# Fitting a minibinder to pyruvate kinase

A methionine on a β-strand marks this site on pyruvate kinase from Eubacteriales, its long, flexible side chain keeping company with valines, threonines and alanines on the neighboring strands, loops and helices. The binder is a helical miniprotein of 77 residues. All structures and binding effects here come from computation, and none is an experimental measurement.

Target: MDEVVIARGDLGNAIPLWELPRCQKQLSAVCRSAGVSFMVVTQMLDSMCSRAVPTRAEVSDIYNAVADGASSVMLTGETAAGQYPVEAMEYLVRTARTALE

Starting binder: SPSYREQWVRALLKRPDGKKIIKAFFKKMREMMPDEVSDEDEEESLRAFEAGSADGLFRSIFAPFDMGVNIDRLLSQ

Modelled complex:
């Protein structure tokens, strides 16, 4: 079964940013109801491309994606091209685990 | 989807410090999730990186964590 991808960079370019959280929650709820796995991706820890510690908003973003039922969360440039790839992976994993407790 | 995971692996293959990053990822993942990764996973990832094999690297590096966190596998712990 294919995984639905909720890509915030693409959504953020397509709709007003203040509508994005609602859209993400609605898509998450549809996927949960349908038993469809989904990934939340892009711009989760963007500041960590150049900083060793993420913003509180970014940590909250990961937490909420997992609490909304995401099957996976993923980094792109933060680990593939950024200055703090290992630190970003650690924040992603620890935040996701906390959301699941 | 495969496109984001594949794009990530291919970007890692192009980094001059990619082997160092792979080693550091496995060290950190062993600290956080010792039951999910092994020395054999790291060895296969480094071998795939040296071979330039995106498919090999995808299968071996973070197979449960495809450069992200696979929530279903976290729940299985």
């Amino acid at each position: 079964m294919d995984e639905v991808v909720i890509a915030r960079g693409d959504l953020g370019n397509a709709i007003p940013l203040w509508e994005l959280p609602r859209c993400q929650k609605q898509l998450s709820a549809v996927c949960r109801s349908a038993g469809v796995s989904f990934m939340v991706v892009t711009q989760m820890l963007d500041s960590m491309c150049s900083r060793a510690v993420p913003t509180r908003a970014e940590v909250s973003d990961i937490y909420n994606a997992v609490a909304d039922g995401a099957s996976s969360v993923m980094l792109t440039g933060e680990t593939a091209a950024g200055q703090y790839p290992v630190e970003a992976m650690e924040y992603l994993v620890r935040t996701a685990r906390t959301a699941l407790e | 989807s495969p496109s984001y995971r594949e794009q990530w692996v291919r970007a890692l293959l192009k980094r001059p410090d990619g082997k160092k990053i792979i080693k550091a990822f496995f060290k950190k993942m062993r600290e956080m999730m010792p039951d999910e990764v092994s020395d054999e996973d790291e060895e296969e990832s480094l071998r795939a990186f040296e071979a330039g094999s995106a498919d090999g690297l995808f299968r071996s590096i973070f197979a449960p964590f495809d450069m992200g966190v696979n929530i279903d596998r976290l729940l299985s712990q």

Each variant is made from the best design so far, initially the starting binder, and compared with it.

## 1. Y4L+R5Y+F25Y

In the binder's first helix, Tyr4 lies against target Val5, Ala7, Val41, Thr42 and Thr76, while Arg5 forms a salt bridge with target Glu3, hydrogen-bonds to Ser72 and touches Met74. Binder Phe25, in helix 2, meets target Thr79, Pro85, Val86 and Met89.

This variant's predicted grip on the target is far looser than before, and it cannot be placed reliably. Losing a ring and a charge while adding a hydroxyl among nonpolar neighbors may all contribute.

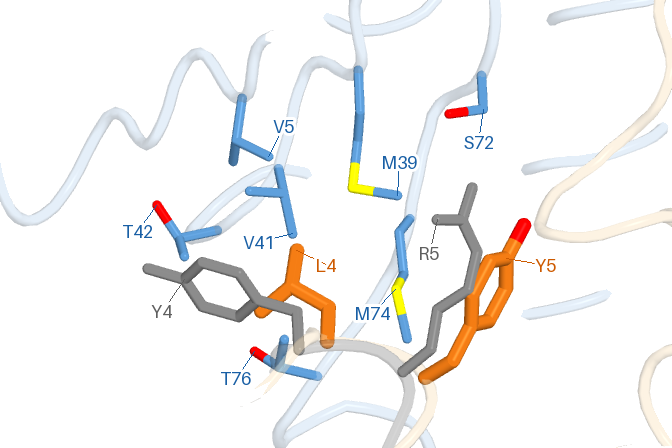
Y4L+R5Y laid onto the earlier pose near target Val41, Ser72 and Met74, with old side chains gray, new ones orange and target residues blue. Only one of the repeated predictions is pictured each time, with dashes for its possible hydrogen bonds; the discussion ignores those that don't recur across predictions.

## 2. R15N+I21T+K28L

Binder Arg15 reaches from a loop to hydrogen-bond with the target backbone at Ala80, Ala81 and Gly82. In helix 2, Ile21 touches target Pro85, and Lys28 crosses target Val86 to pair with Glu90.

The variant is expected to bind less tightly than the starting design. No trustworthy pose emerges, but asparagine probably lacks arginine's reach, and leucine cannot form a salt bridge.

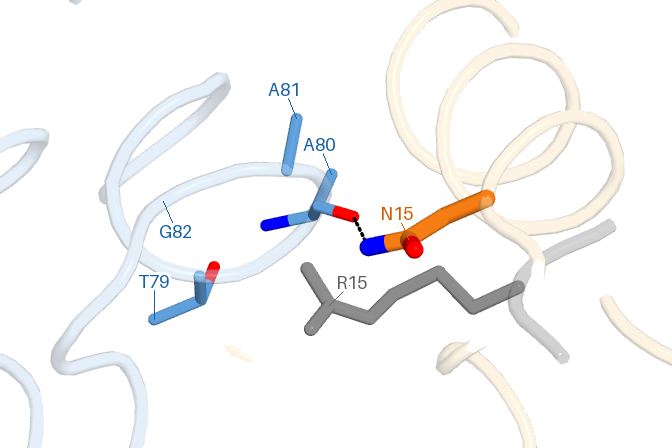
R15N beside target Ala80, Ala81 and Gly82.

## 3. A11V

Ala11, in the binder's first helix, just grazes target Ala80.

If the binder acquires A11V, the modelled complex is far less stable, and its arrangement is uncertain. Valine's branched side chain may crowd the target here, and it also suits a helix less well than alanine.

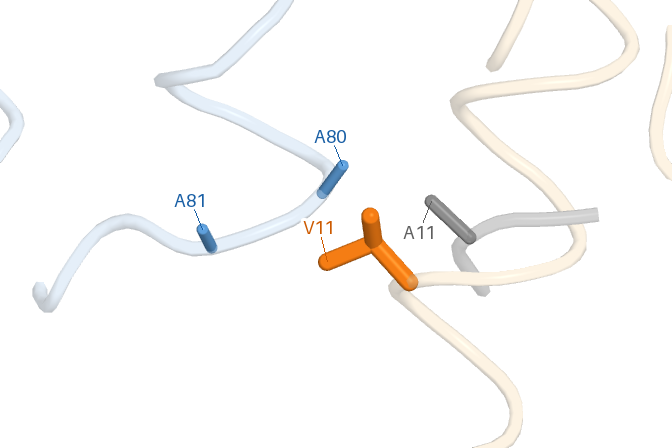
A11V next to target Ala80 and Ala81.

## 4. Y4R+R15I

Binder Tyr4 covers the patch around target Val5 and Val41, and binder Arg15 holds the target backbone from Ala80 to Gly82.

Against the starting design, Y4R+R15I is predicted to lose heavily on binding, with no dependable placement. Either change could be responsible: one brings charge to a largely nonpolar patch, and the other removes side-chain hydrogen-bond donors.

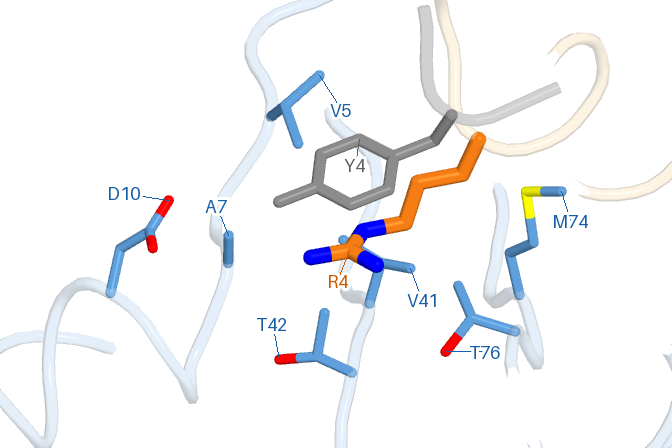
Y4R laid onto the earlier pose, among target Val5, Ala7, Asp10 and Val41.

## 5. P64V

Pro64 sits in the binder's fourth helix and makes no lasting contact with the target.

The P64V variant's computed grip is tighter than before, and the change is carried forward. Val64 also stays off the target, though binder Arg5 now touches target Met39. The benefit is presumably indirect, perhaps because replacing proline restores a backbone NH and lets the helix settle differently.

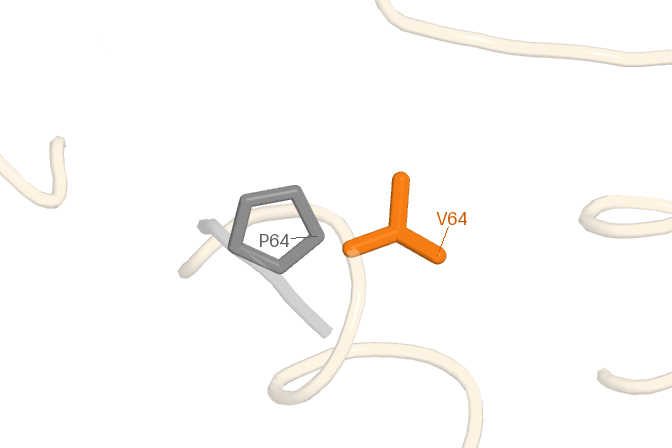
P64V, with no target residue near enough to be drawn.

## 6. Y4F+F25Y

In the best design so far, binder Tyr4 also hydrogen-bonds to target Asp10. Binder Phe25 lies among target Thr79, Pro85, Val86 and Met89.

By prediction, this variant should bind less tightly. Phe4 keeps most of its nonpolar neighbors but loses target Asp10 and Thr76, and Tyr25 retains only Met89. One hydroxyl has left a polar partner and another has entered greasy surroundings; their costs cannot be separated.

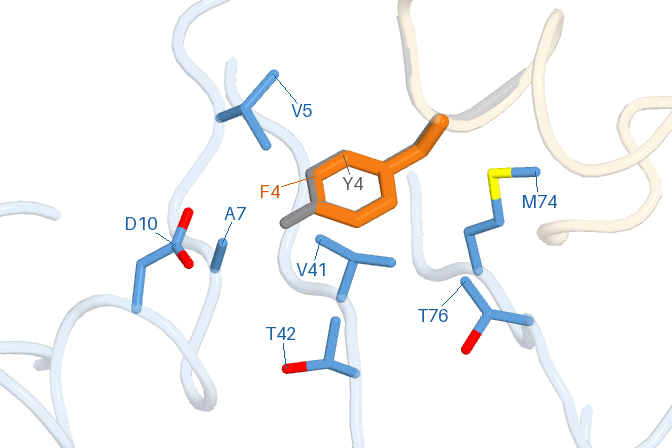
Y4F near target Val5, Asp10, Val41 and Thr76.

## 7. M32L+V69W

Binder Met32, in helix 2, rests on target Met89, Glu90, Val93 and Arg94. Val69, in a binder loop, touches target Val93 and Ala96.

With M32L+V69W, the complex is predicted to be about as stable as before, so neither change is kept. Leu32 loses target Met89 but adds a backbone hydrogen bond to Arg97. Trp69 moves to target Val73, Met74 and Leu92, with a backbone hydrogen bond to Val73. The new contacts seem merely to compensate for the old.

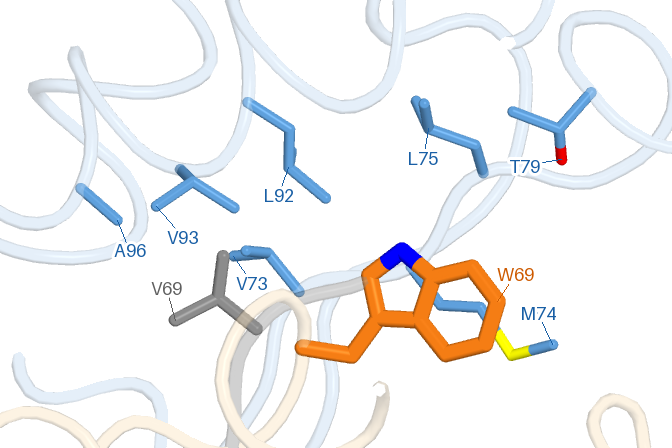
V69W among target Val73, Met74, Leu92, Val93 and Ala96.

## 8. R5Y+R15L+E36Y

Binder Arg5 engages target Glu3, Met39, Ser72 and Met74, and Arg15 bonds to the target backbone at Ala80 to Gly82. Binder Glu36, in a loop, has no regular partner on the target.

Against the best design so far, this trio likely loses badly on binding, and the model cannot settle on a pose. Removing both arginines is the obvious suspect, since neither replacement can reproduce their charged hydrogen bonds.

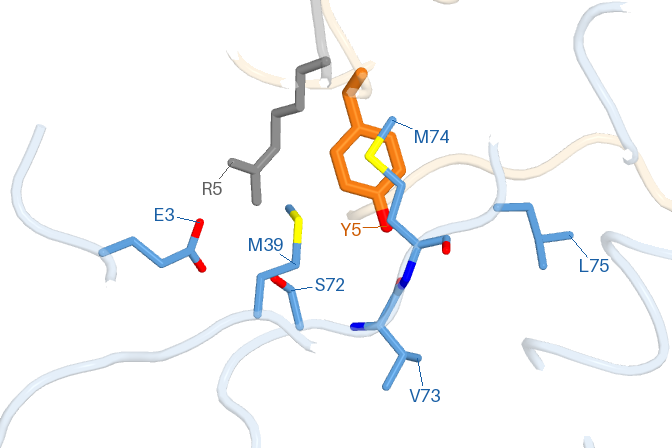
R5Y laid onto the earlier pose, near target Glu3, Met39, Ser72 and Met74.

## 9. M67Y+G68W

Met67 and Gly68, neighbors in a binder loop, only brush target Leu92.

The variant's modelled grip is about as tight as before, and it is set aside. Tyr67 finds no consistent partner, while Trp68 reaches target Val93. Binder Val69 meanwhile lets go of target Ala96, and Arg5 of Met39, so the added bulk apparently just trades contacts.

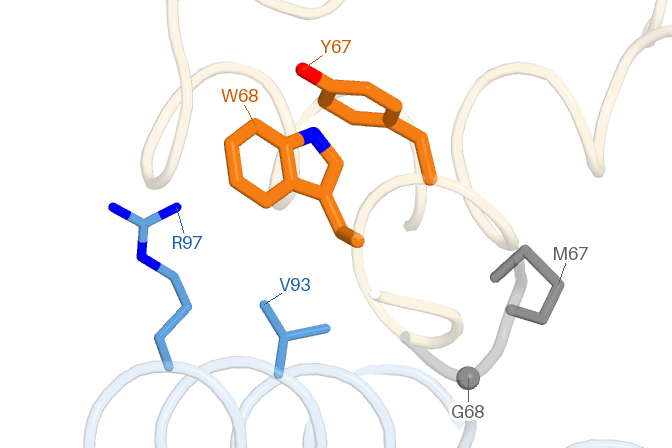
M67Y+G68W near target Val93 and Arg97, with the old binder laid onto the new pose.

## 10. R5D+K28I+L74Y

Binder Arg5 and Lys28 form salt bridges with target Glu3 and Glu90, respectively. Binder Leu74, in helix 5, touches target Leu100.

This variant is expected to bind far less tightly than the best design so far. Its position on the target is unresolved, but both salt bridges are chemically impossible now, and Asp5 could repel target Glu3.

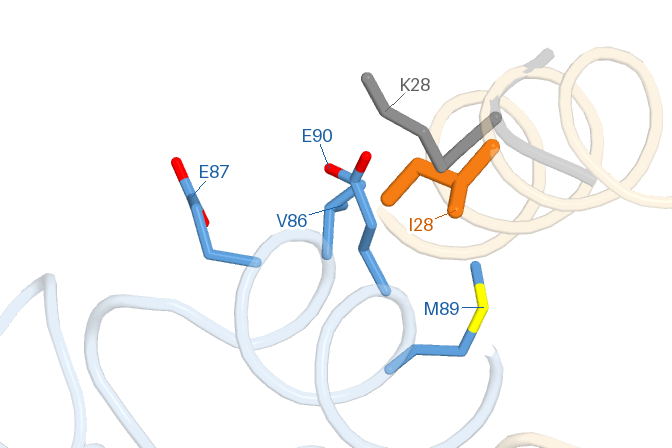
K28I laid onto the earlier pose, beside target Val86, Met89 and Glu90.

## 11. W8V+V69T+I71T

Binder Trp8, in helix 1, covers target Met74, Thr76, Thr79 and Ala80 and hydrogen-bonds to Thr79. Binder Val69 touches target Val93 and Ala96. Ile71, in helix 5, meets target Val66, Ser71 and Leu100, with a backbone hydrogen bond to Ser71.

Given these changes, the computed complex is more stable, and all three are carried forward. Val8 keeps only target Met74 and Thr76, and neither threonine holds a contact. Elsewhere, binder Tyr4 gains target Met74, Ala11 settles against Ala80, and Arg73 reaches Leu100. Removing tryptophan may let helix 1 seat differently, but the contacts do not clearly explain the gain.

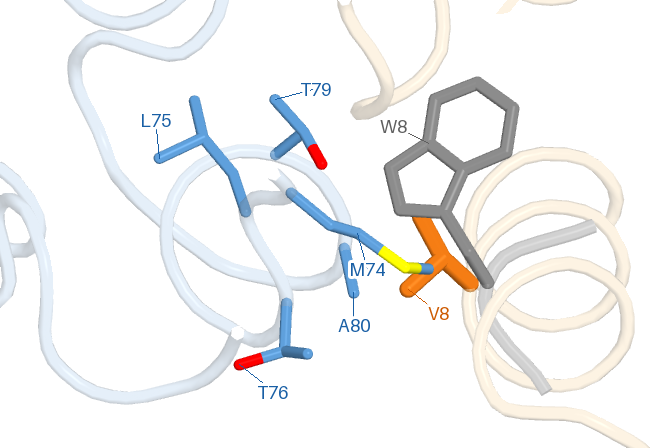
W8V facing target Met74, Thr76, Thr79 and Ala80.

## 12. T71I+D72I

Neither Thr71 nor Asp72, in the binder's fifth helix, keeps a contact with the target.

Against the best design so far, T71I+D72I likely loses on binding. The binder moves, Ile72 meets target Ser71 and Ser72, and binder Arg73 leaves target Leu100. Ile71 does not recover its original contacts. The added hydrophobic surface seems to find little that suits it.

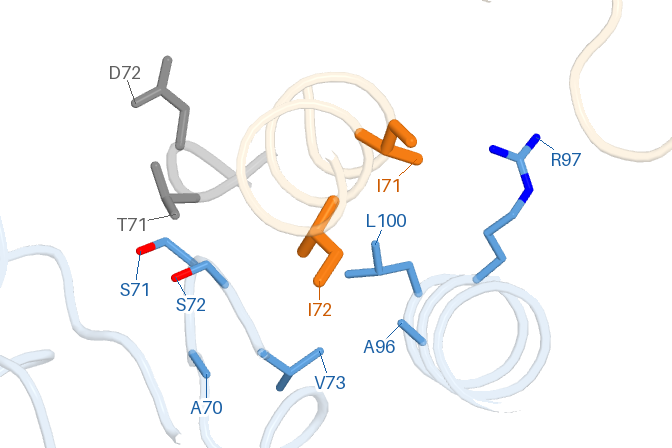
T71I+D72I near target Ser71, Ser72 and Leu100, with the old binder laid onto the new pose.

## 13. V8F+M67F

Binder Val8 touches target Met74 and Thr76. Binder Met67 now lies by target Ser71, Ser72 and Leu100, with a backbone hydrogen bond to Ser71.

The variant's predicted grip is tighter than before, and both changes are kept. The binder repositions, with Phe8 against target Met74, Leu75, Ala80 and Met89, and Phe67 against Val93, Ala96 and Arg97. Binder Arg5 regains target Met39 and Ser72, although Tyr4 gives up its bond to Asp10. Both rings plausibly help by covering nonpolar surface, but neither is tested alone.

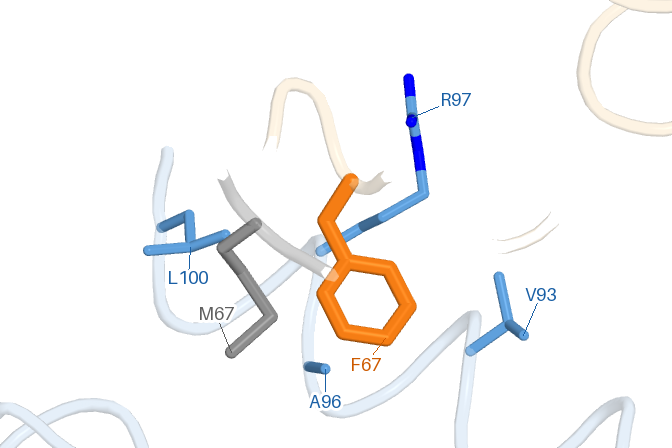
M67F against target Val93, Ala96 and Arg97, with the old binder laid onto the new pose.

## 14. D72I

Binder Asp72 still has no persistent contact with the target.

By prediction, D72I should bind far less tightly than the best design so far. Ile72 makes no lasting contact either, yet the binder shifts and its Phe8 exchanges target Leu75, Ala80 and Met89 for Thr79. As may also be true in variant 12, the aspartate could matter for shaping the binder's own helix.

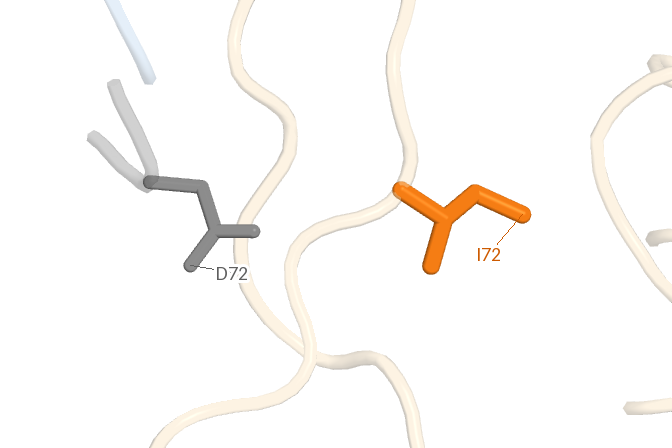
D72I, with the old binder laid onto the new pose and no target residue within drawing range.

## 15. I21T+A24D+N70S

In binder helix 2, Ile21 lies against target Pro85 and Val86, and Ala24 against Val86. Asn70, in helix 5, skims target Ser71 and Leu100.

With these changes, the complex is predicted to be far less stable. Thr21 keeps only target Pro85, Asp24 scarcely reaches Val86, and Ser70 remains marginal. New contacts between helix 5 and target Leu100 do not compensate. The likeliest cost is placing polar groups over a nonpolar patch.

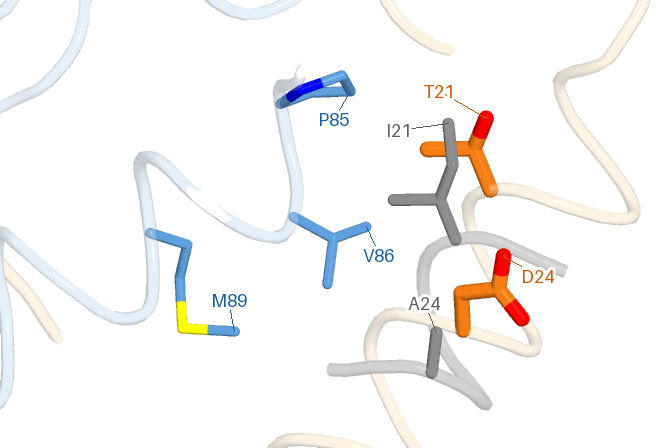
I21T+A24D opposite target Pro85, Val86 and Met89.

## 16. F25Q

Binder Phe25 now rests against target Met89 alone.

Against the best design so far, F25Q is predicted to lose heavily on binding. Gln25 touches target Val86 and Met89 and even hydrogen-bonds to the Pro85 backbone. However, the binder moves, its Arg5 losing target Met39 and Ser72, and its Phe8 losing Leu75. The nonpolar ring probably supports the whole arrangement in a way that an extra hydrogen bond cannot replace.

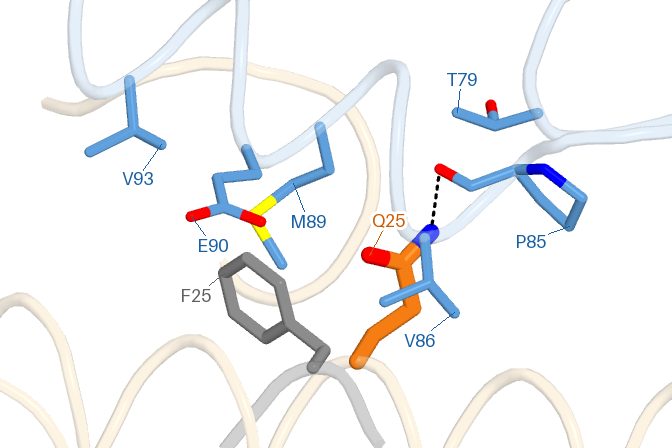
F25Q near target Pro85, Val86 and Met89.

## 17. S1H+Y4K+F8T

Binder Ser1 stays clear of the target. Tyr4 covers target Val5, Ala7, Val41 and Thr42, and Phe8 covers Met74, Leu75, Ala80 and Met89.

This variant's modelled grip is far looser than before. In the altered pose, His1 remains free, Lys4 keeps only target Val41, and Thr8 makes only glancing contacts. Replacing both rings with polar side chains probably leaves helix 1 too little hydrophobic surface.

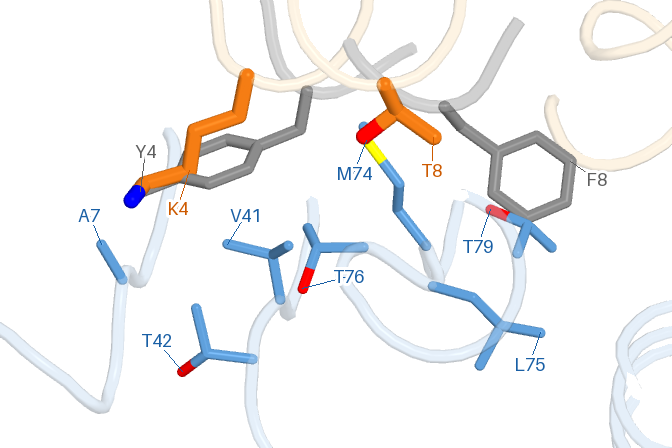
Y4K+F8T near target Val41, Met74 and Leu75.

## The best design and what the target wants

The best design overall is variant 13, which differs from the start by W8F+P64V+M67F+V69T+I71T. It is predicted to bind far more tightly than the starting binder, with a confidently modelled interface.

Final binder: SPSYREQFVRALLKRPDGKKIIKAFFKKMREMMPDEVSDEDEEESLRAFEAGSADGLFRSIFAVFDFGTNTDRLLSQ

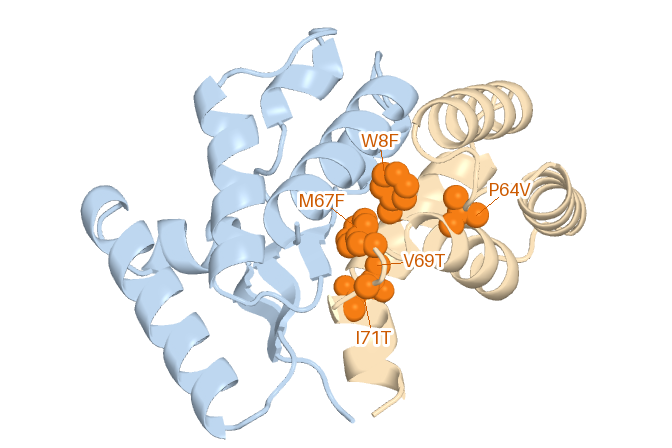
The final complex, with the target pale blue, the binder pale orange and side chains that differ from the start as orange spheres.

The predictions favor a hydrophobic center: binder Tyr4 over target Val5 and Val41, Phe8 against Met74 and Met89, and Phe25 also against Met89. Position 8 accepts valine too, so nonpolar character seems more important than sheer size. Binder Ile21 and Ala24 cover target Pro85 and Val86, while Met29, Met32 and Phe67 gather around Val93. Position 11 is best left small.

Around this center, the predictions favor long, charged side chains: binder Arg5 for target Glu3 and Ser72, Arg15 for the backbone at Ala80 to Gly82, and Lys28 for Glu90. These three are only ever replaced alongside other changes, so their individual worth is inferred. Binder Glu36 adds a salt bridge to target Arg97.

The clearest changes to avoid, each tested alone, are valine at binder position 11, glutamine at 25 and isoleucine at 72. Polar groups facing the nonpolar patches also look unfavorable. Away from the interface, the predictions favor valine over proline at 64 and keeping Asp72, probably because both influence how the binder presents its contacting residues.